# Reshaping a nanobody against a Brassica LSM protein

The target is an LSM domain-containing protein from Brassica, possibly just one domain of it.

Target sequence: MSTGEKFELGVALKGKRMCVTTNKGSSYQGILEQITDCACHGASLLLRDGTMQYFLAFSDIKEMKEEVELEETLLDVDTEIDQ

Starting nanobody, numbered sequentially from its first residue: QVQLQESGGGLVQAGGSLRLSCTVSGRVSSDDTLGWFRQAAGKGREFVAAMTWSGGLPYHTDSVKGRFTISKDSAKNTMYLQMNSLKPEDTAVYYCAHREDSVIPLGAESYDNWGQGTQVTVSS

Modelled complex:
């Protein structure tokens, strides 16, 4: 993902759960608490997973996306069935 | 495998400055993270600042932003913490820590290797 794509997604998903895969292949999941872009530090994000917090530089990120919960999918199916 | 040794602690008056050093022995990858934690009496280890060894973006906790700066000298295998405008609440044992990943966790439990610590005491 380009730096611009990462930033746009981060702005859209602030406060929501994300999945992040690093260039090393590690996966991290959590609520996106912050996304910053400054000349001194570059672009980065801060995730919270319960009591844990993780700081990730965009240069270390291979892919990032919203984490979609299975329960929302089941509710959508139930709504379609129930008339 | 990785060994860490802190130095540069001491007694300083409020408003003063200190520079801590962390000398690294052993193999350190560009994808590793090194950071500084501190422990005040009766408290747990608190995240201060960290950076990847490759020279990726450093991260500083909010309470030290603008006052403390983490940096490194790769030729000397040394990480530094420049501490300016010191306050009595900065009094703690400062620890250098290491992990084999480029993601920077803010919790001490995610770091695998630790130095022995160096005492910083800031008098009012």
């Amino acid at each position: 993902m380009s730096t611009g794509e990462k930033f746009e997604l981060g702005v859209a998903l602030k406060g929501k759960r994300m999945c992040v895969t690093t260039n090393k292949g590690s996966s991290y999941q959590g609520i996106l608490e912050q996304i910053t872009d400054c000349a001194c530090h570059g672009a980065s994000l801060l995730l919270r997973d319960g009591t844990m917090q993780y700081f990730l530089a965009f240069s270390d990120i291979k892919e990032m996306k919203e984490e979609v919960e299975l329960e929302e999918t089941l509710l959508d199916v139930d709504t379609e069935i129930d008339q | 495998q990785v060994q860490l040794q802190e130095s540069g602690g001491g007694l300083v008056q409020a408003g003063g400055s200190l520079r801590l050093s962390c000398t690294v022995s052993g193999r350190v990858s560009s994808d590793d993270t090194l950071g500084w934690f501190r422990q005040a009496a009766g408290k747990g280890r608190e995240f201060v600042a960290a950076m990847t060894w490759s020279g990726g973006l450093p991260y500083h906790t909010d309470s030290v932003k603008g006052r403390f700066t983490i940096s490194k000298d790769s030729a000397k295998n040394t990480m530094y913490l420049q501490m300016n405008s010191l306050k009595p609440e900065d009094t703690a044992v400062y620890y250098c820590a290491h992990r084999e990943d480029s993601v920077i966790p803010l919790g001490a439990e995610s770091y695998d290797n630790w130095g022995q610590g160096t005492q910083v005491t800031v008098s009012s």

All structures and binding effects described here are computed, and none has been measured.

## Step 1: P105→A

Is P105→A, in the binder's CDR3, predicted to improve on the starting design, our first baseline? No, it is a step backward. Alanine touches the target's Y54, as proline did. Elsewhere, binder R99 gains a hydrogen bond to target Y28, while binder P58 loses target H41. Removing proline's ring may loosen the loop, but these mixed changes leave the cause open.

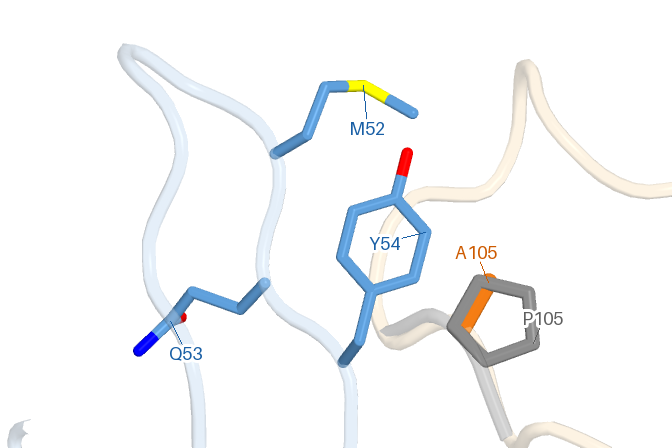
P105→A beside target M52, Q53 and Y54, with the old side chain gray, the new one orange and the target's residues blue. Throughout, dashed lines are the polar contacts of just the one model drawn; some don't hold up in repeat predictions, and the text doesn't count them.

## Step 2: Y59→R and P105→I

How do Y59→R in CDR2 and P105→I together alter the predicted interaction? They diminish it. In the baseline, Y59 rests against the target's F55 and P105 against its Y54, but the variant has no reliable placement. Either the new charge or the branched isoleucine could be responsible.

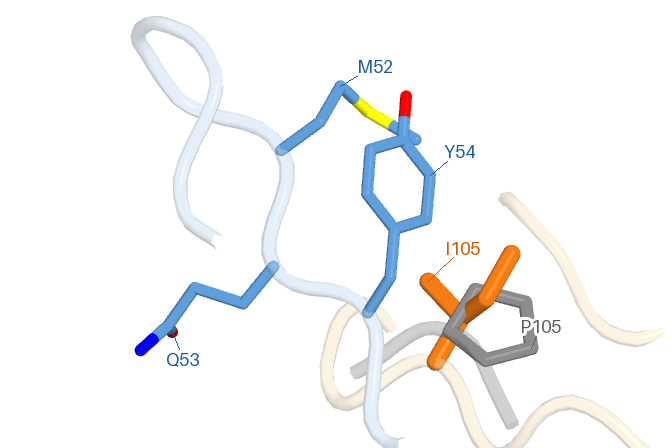
P105→I near target M52, Q53 and Y54.

## Step 3: E100→Y and L106→Y

Is any binding benefit expected from E100→Y with L106→Y, both in CDR3? None, the pair is a serious liability. E100 only grazes the target's K24, whereas L106 lies against target Q53 and shares a backbone hydrogen bond with it. With both tyrosines present, the binder's position becomes uncertain, and we cannot assign the loss to either one.

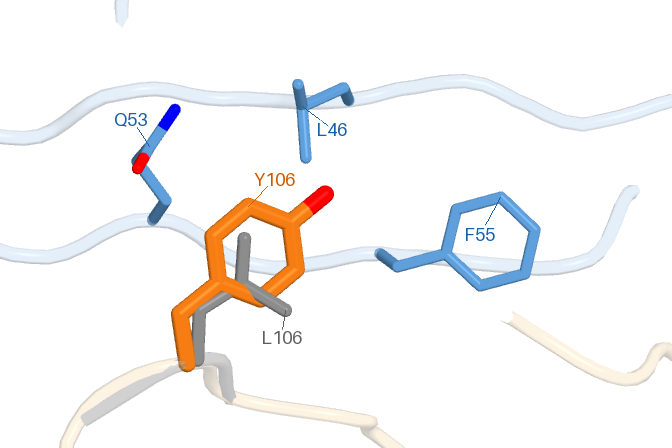
L106→Y laid onto the baseline's pose, near target L46, Q53 and F55.

## Step 4: V103→I

Does V103→I in CDR3 improve on the baseline? No, the prediction is far worse. Valine nestles among the target's Y28, Y54 and L56. Isoleucine adds just one carbon, yet the variant finds no dependable binding position. This suggests a hydrophobic site with little room to spare.

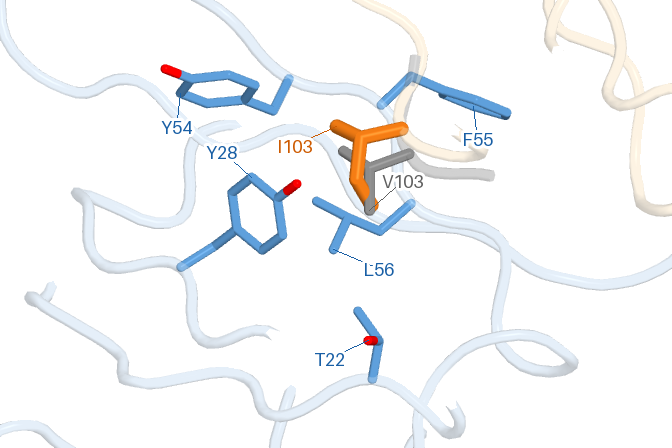
V103→I among target Y28, Y54 and L56.

## Step 5: Y59→W

What does Y59→W do to the modelled interaction? It weakens it greatly. Tyrosine lies against the target's F55, but with tryptophan the complex cannot be placed reliably. Both are aromatic, so the size or shape of the ring may be what matters.

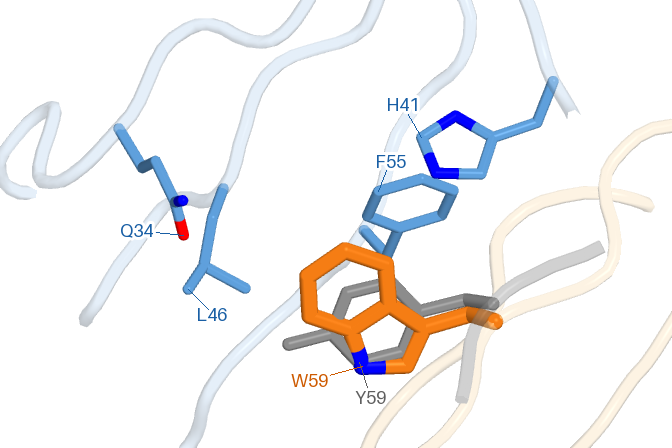
Y59→W near target H41, L46 and F55.

## Step 6: L106→M

Is there a predicted benefit from L106→M? No benefit, and no harm. Methionine keeps both leucine's contact with the target's Q53 and the backbone hydrogen bond to it. A flexible hydrophobic chain of similar size appears to do the same job. Leucine stays for now.

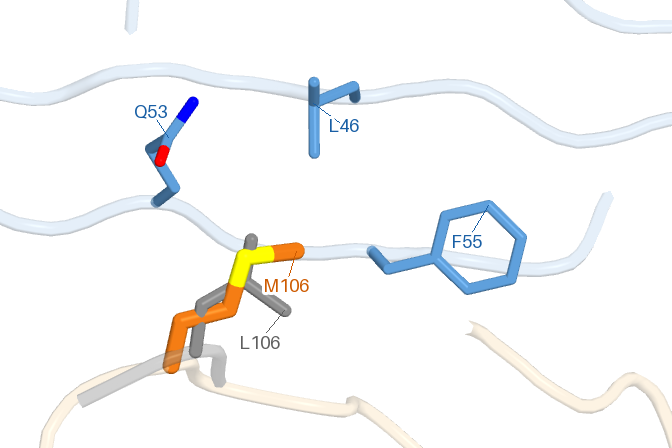
L106→M beside target L46, Q53 and F55.

## Step 7: V103→Y

Is V103→Y expected to bind better than the baseline? No, it is a long step backward. Valine's fit against target Y28, Y54 and L56 gives way to an uncertain complex. If isoleucine already crowds this site, a whole ring would plausibly do so too.

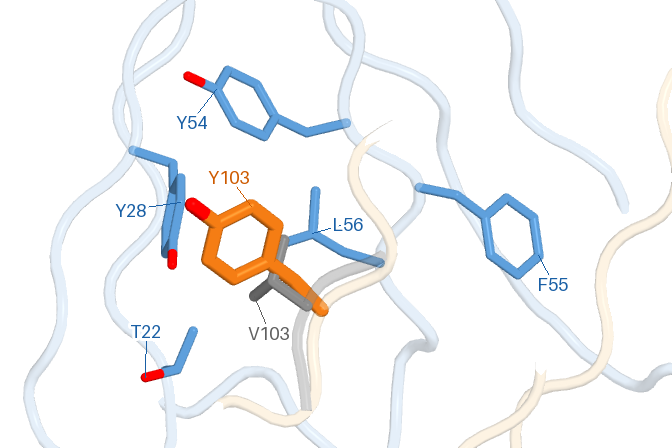
V103→Y laid onto the baseline's pose, among target Y28, Y54 and L56.

## Step 8: I104→V

How does I104→V in CDR3 change the predicted interaction? It diminishes it. Like isoleucine, valine touches the target's F55 and forms a backbone hydrogen bond with it. The partner is unchanged, so the likely cost is the missing carbon, which leaves less hydrophobic surface to cover the ring.

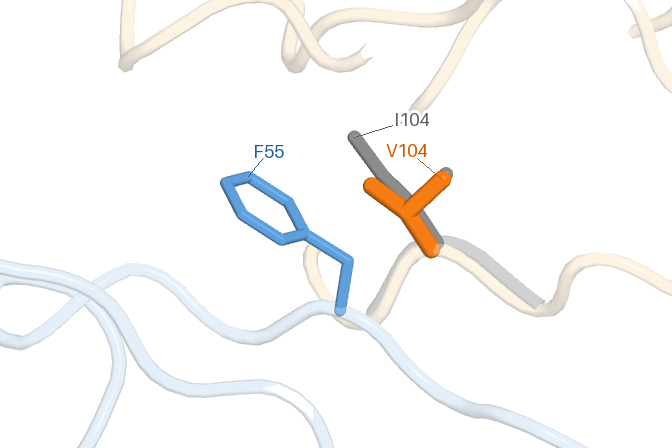
I104→V against target F55.

## Step 9: Y59→I

Should we expect any benefit from Y59→I? None, it is a liability. Isoleucine still reaches the target's F55, so simply making contact is not enough. Tyrosine's flat ring may match this surface better than either a branched chain or the larger tryptophan.

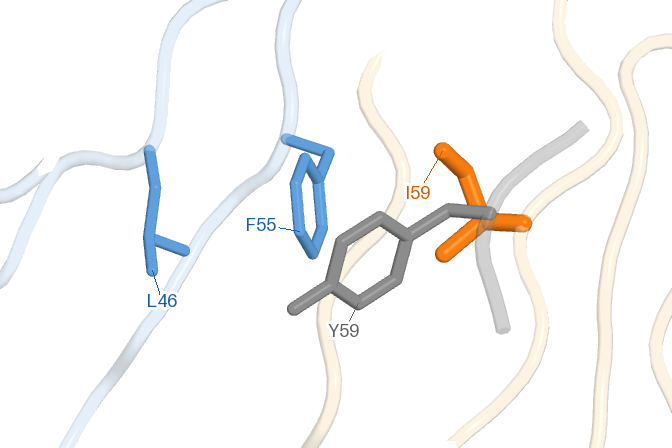
Y59→I near target L46 and F55.

## Step 10: D31→E and D101→N

Do D31→E in CDR1 and D101→N in CDR3 make a better predicted binder? No, a much poorer one. In the baseline, D31 touches the target's K24 and D101 hydrogen-bonds to its Y28. The variant has no trustworthy placement. One replacement lengthens an acid and the other removes a charge, and their effects cannot be separated here.

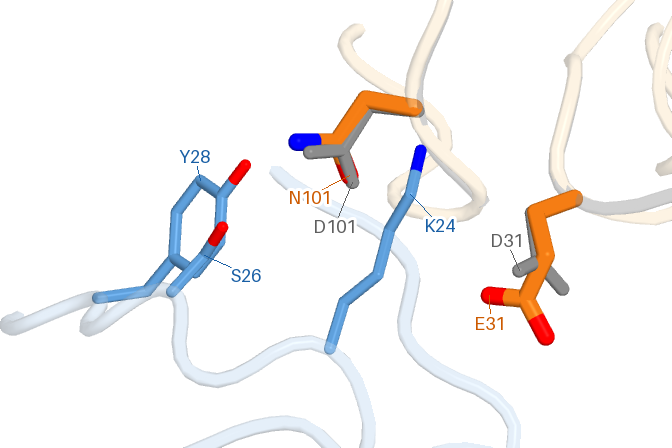
D31→E and D101→N laid onto the baseline's pose, near target K24, S26 and Y28.

## Step 11: P105→A and L106→M

What happens to the computed interaction when P105→A and L106→M come together? It is enhanced, and this pair becomes the baseline. A105 retains the target's Y54. M106 keeps its contact and backbone hydrogen bond with target Q53, and now also reaches L46 and F55.

Alone, the alanine was harmful and the methionine neutral, so the gain belongs to the combination. Perhaps releasing the proline lets methionine settle onto a wider hydrophobic patch.

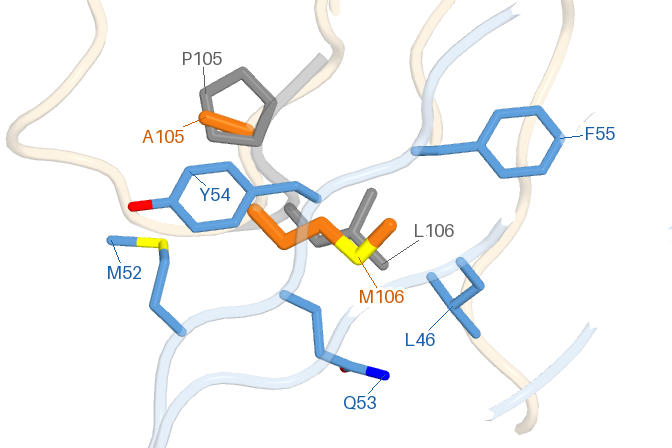
P105→A and L106→M with target L46, M52, Q53, Y54 and F55.

## Step 12: L57→T and V103→Y

Is any gain predicted from L57→T in CDR2 with V103→Y? None, the loss is large. Baseline L57 touches the target's H41, F55 and A57, and V103 sits among its Y28, Y54 and L56. The variant cannot be positioned with confidence. V103→Y was already very damaging alone, so we learn little about the threonine.

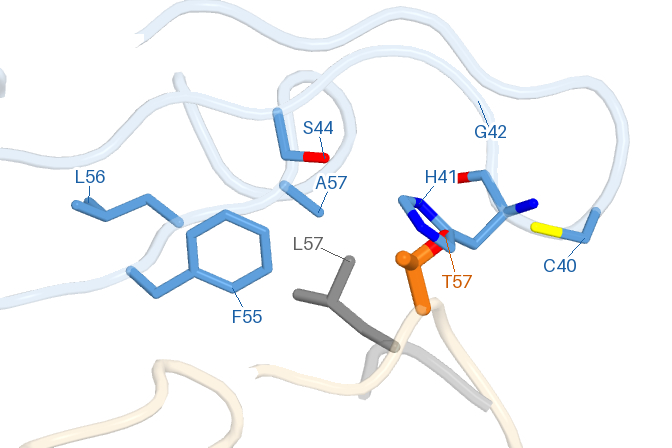
L57→T laid onto the baseline's pose, near target H41, F55 and A57.

## Step 13: Y59→Q

Is Y59→Q an improvement in predicted binding? No, it falls far behind. Tyrosine meets the target's F55, whereas glutamine leaves the binder's placement unresolved. A flexible polar amide is probably a poor substitute for a ring here, consistent with the other replacements at 59.

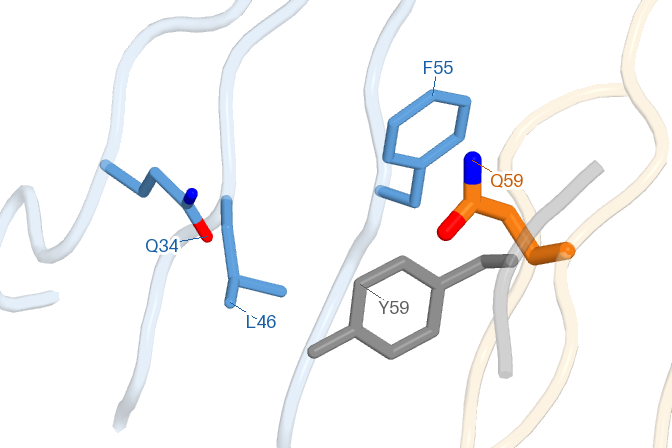
Y59→Q near target Q34, L46 and F55.

## Step 14: S110→G

How does S110→G in CDR3 affect the modelled interaction? It enhances it, and glycine joins the baseline. Both serine and glycine only brush the target's M52. The new contact lies elsewhere, with binder D101 now resting against target Y28. Glycine permits backbone angles that other residues resist, which may help the loop seat itself.

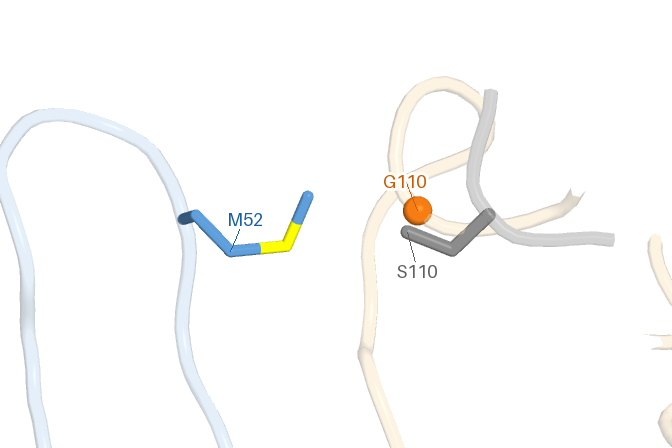
S110→G near target M52.

## Step 15: S29→D

Does S29→D in CDR1 bring a predicted benefit? It neither helps nor harms. Neither serine nor aspartate holds a lasting contact with the target, so the added charge appears to find no partner. The baseline keeps serine.

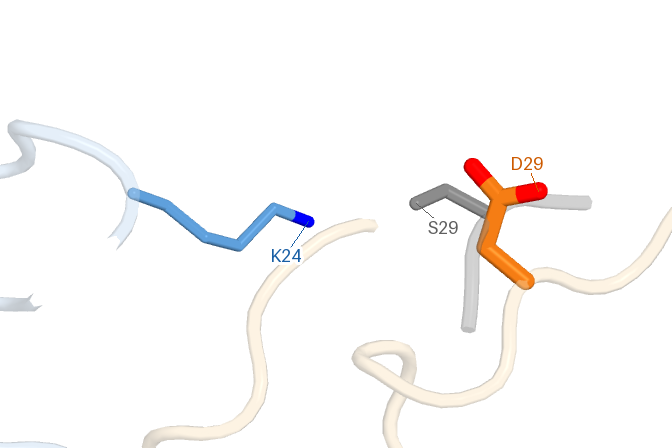
S29→D with target K24.

## Step 16: M106→W

Is M106→W predicted to beat the baseline? No, it is a major setback. Methionine spans the target's L46, Q53 and F55, with its backbone bonded to Q53. Tryptophan yields no reliable arrangement. A rigid, bulky ring probably cannot fit where leucine and methionine do, a reading also compatible with the tyrosine in step 3.

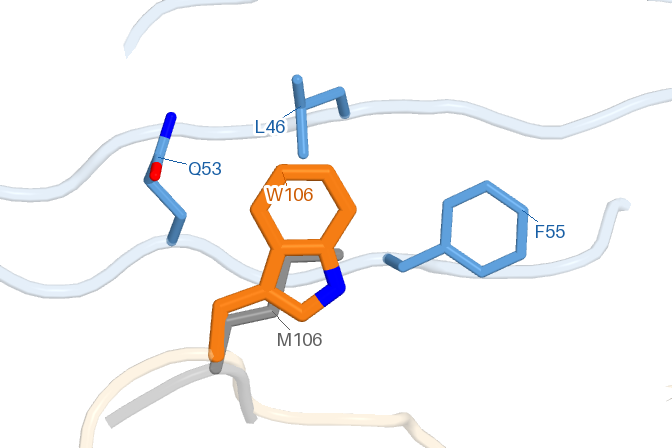
M106→W near target L46, Q53 and F55.

## Step 17: T33→I

What does T33→I in CDR1 do to the predicted interaction? It strengthens it, and isoleucine is carried forward. Neither residue at 33 makes steady contact with the target. Instead CDR2 changes partners: binder L57 gains target L56 and loses H41, while binder P58 gains target C40. The effect seems indirect, perhaps through packing within the nanobody that repositions its loops.

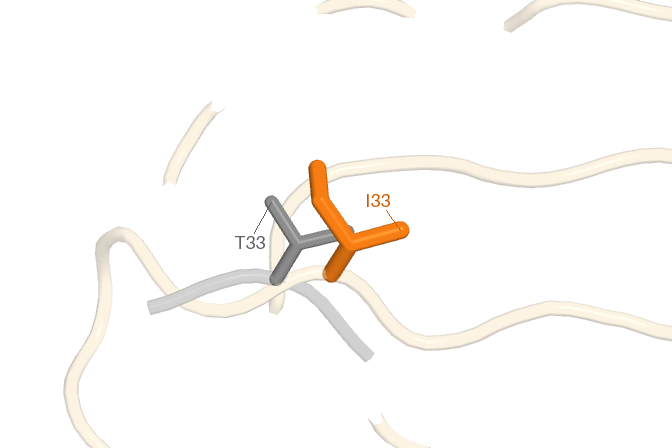
T33→I, with no target residue close enough to be drawn.

## Step 18: R99→S

Is there any computed benefit from R99→S in CDR3? None, it is a liability. Arginine hydrogen-bonds to the target's Y28, while the much shorter serine makes no stable contact. Binder E100 gains a hydrogen bond to target K24 involving the backbone, but this apparently does not make up for the loss.

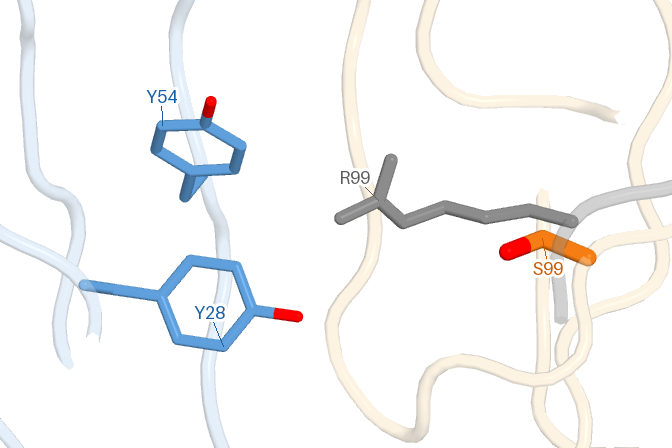
R99→S near target Y28 and Y54.

## Step 19: I104→W

Does I104→W improve predicted binding? No, it is far worse than the baseline. Isoleucine touches the target's F55 and bonds to its backbone, but the tryptophan variant has no convincing placement. Taken with valine, this suggests a narrow size preference, with too little bulk costly and too much disruptive.

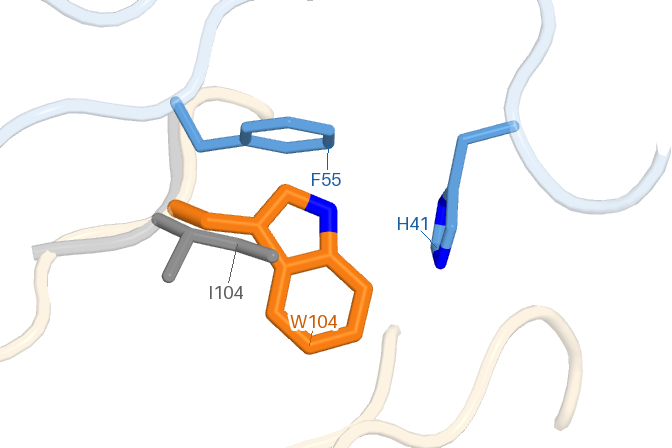
I104→W near target H41 and F55.

## The resulting design

The best design is the baseline from step 17, carrying T33→I, P105→A, L106→M and S110→G. It is predicted to bind far better than the starting nanobody, and its interface is modelled with confidence.

Final sequence: QVQLQESGGGLVQAGGSLRLSCTVSGRVSSDDILGWFRQAAGKGREFVAAMTWSGGLPYHTDSVKGRFTISKDSAKNTMYLQMNSLKPEDTAVYYCAHREDSVIAMGAEGYDNWGQGTQVTVSS

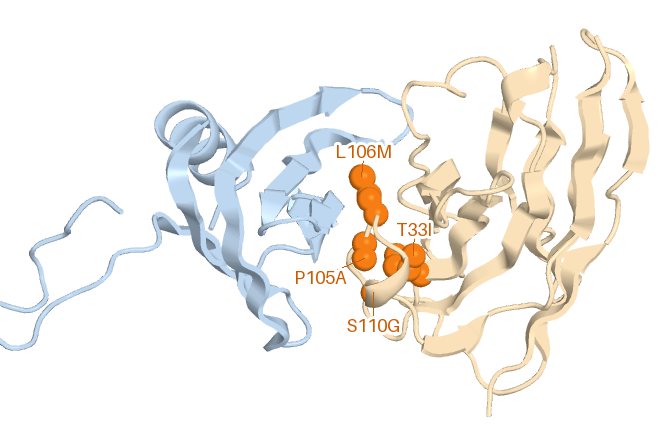
The whole final complex, with the target pale blue, the binder pale orange and the side chains that differ from the start as orange spheres.

## What does this target want from a binder?

The predictions favor a CDR3 that follows the target's strand from M52 to L56, held by backbone hydrogen bonds from binder I104 to target F55 and from binder M106 to target Q53. Side chains here need the right size: valine at 103 among target Y28, Y54 and L56, isoleucine at 104 against F55, and methionine at 106 across L46, Q53 and F55. Alanine at 105, touching target M52 and Y54, is favored in partnership with that methionine.

In CDR2, tyrosine at 59 is preferred against target F55, while binder L57 covers the target's F55, L56 and A57. Polar contacts complete the interface: binder R99 hydrogen-bonds to target Y28, binder D101 to S26 and Y28, and binder S102 to D60. Of these, only the arginine was replaced alone, and its length seems to matter. Isoleucine at 33 and glycine at 110 are favored too, probably for shaping the loops.

The predictions argue against enlarging 103, putting tryptophan at 59, 104 or 106, shortening 99 or 104, and trading the ring at 59 for a branched or polar chain. On this target, they reward close fit over added bulk.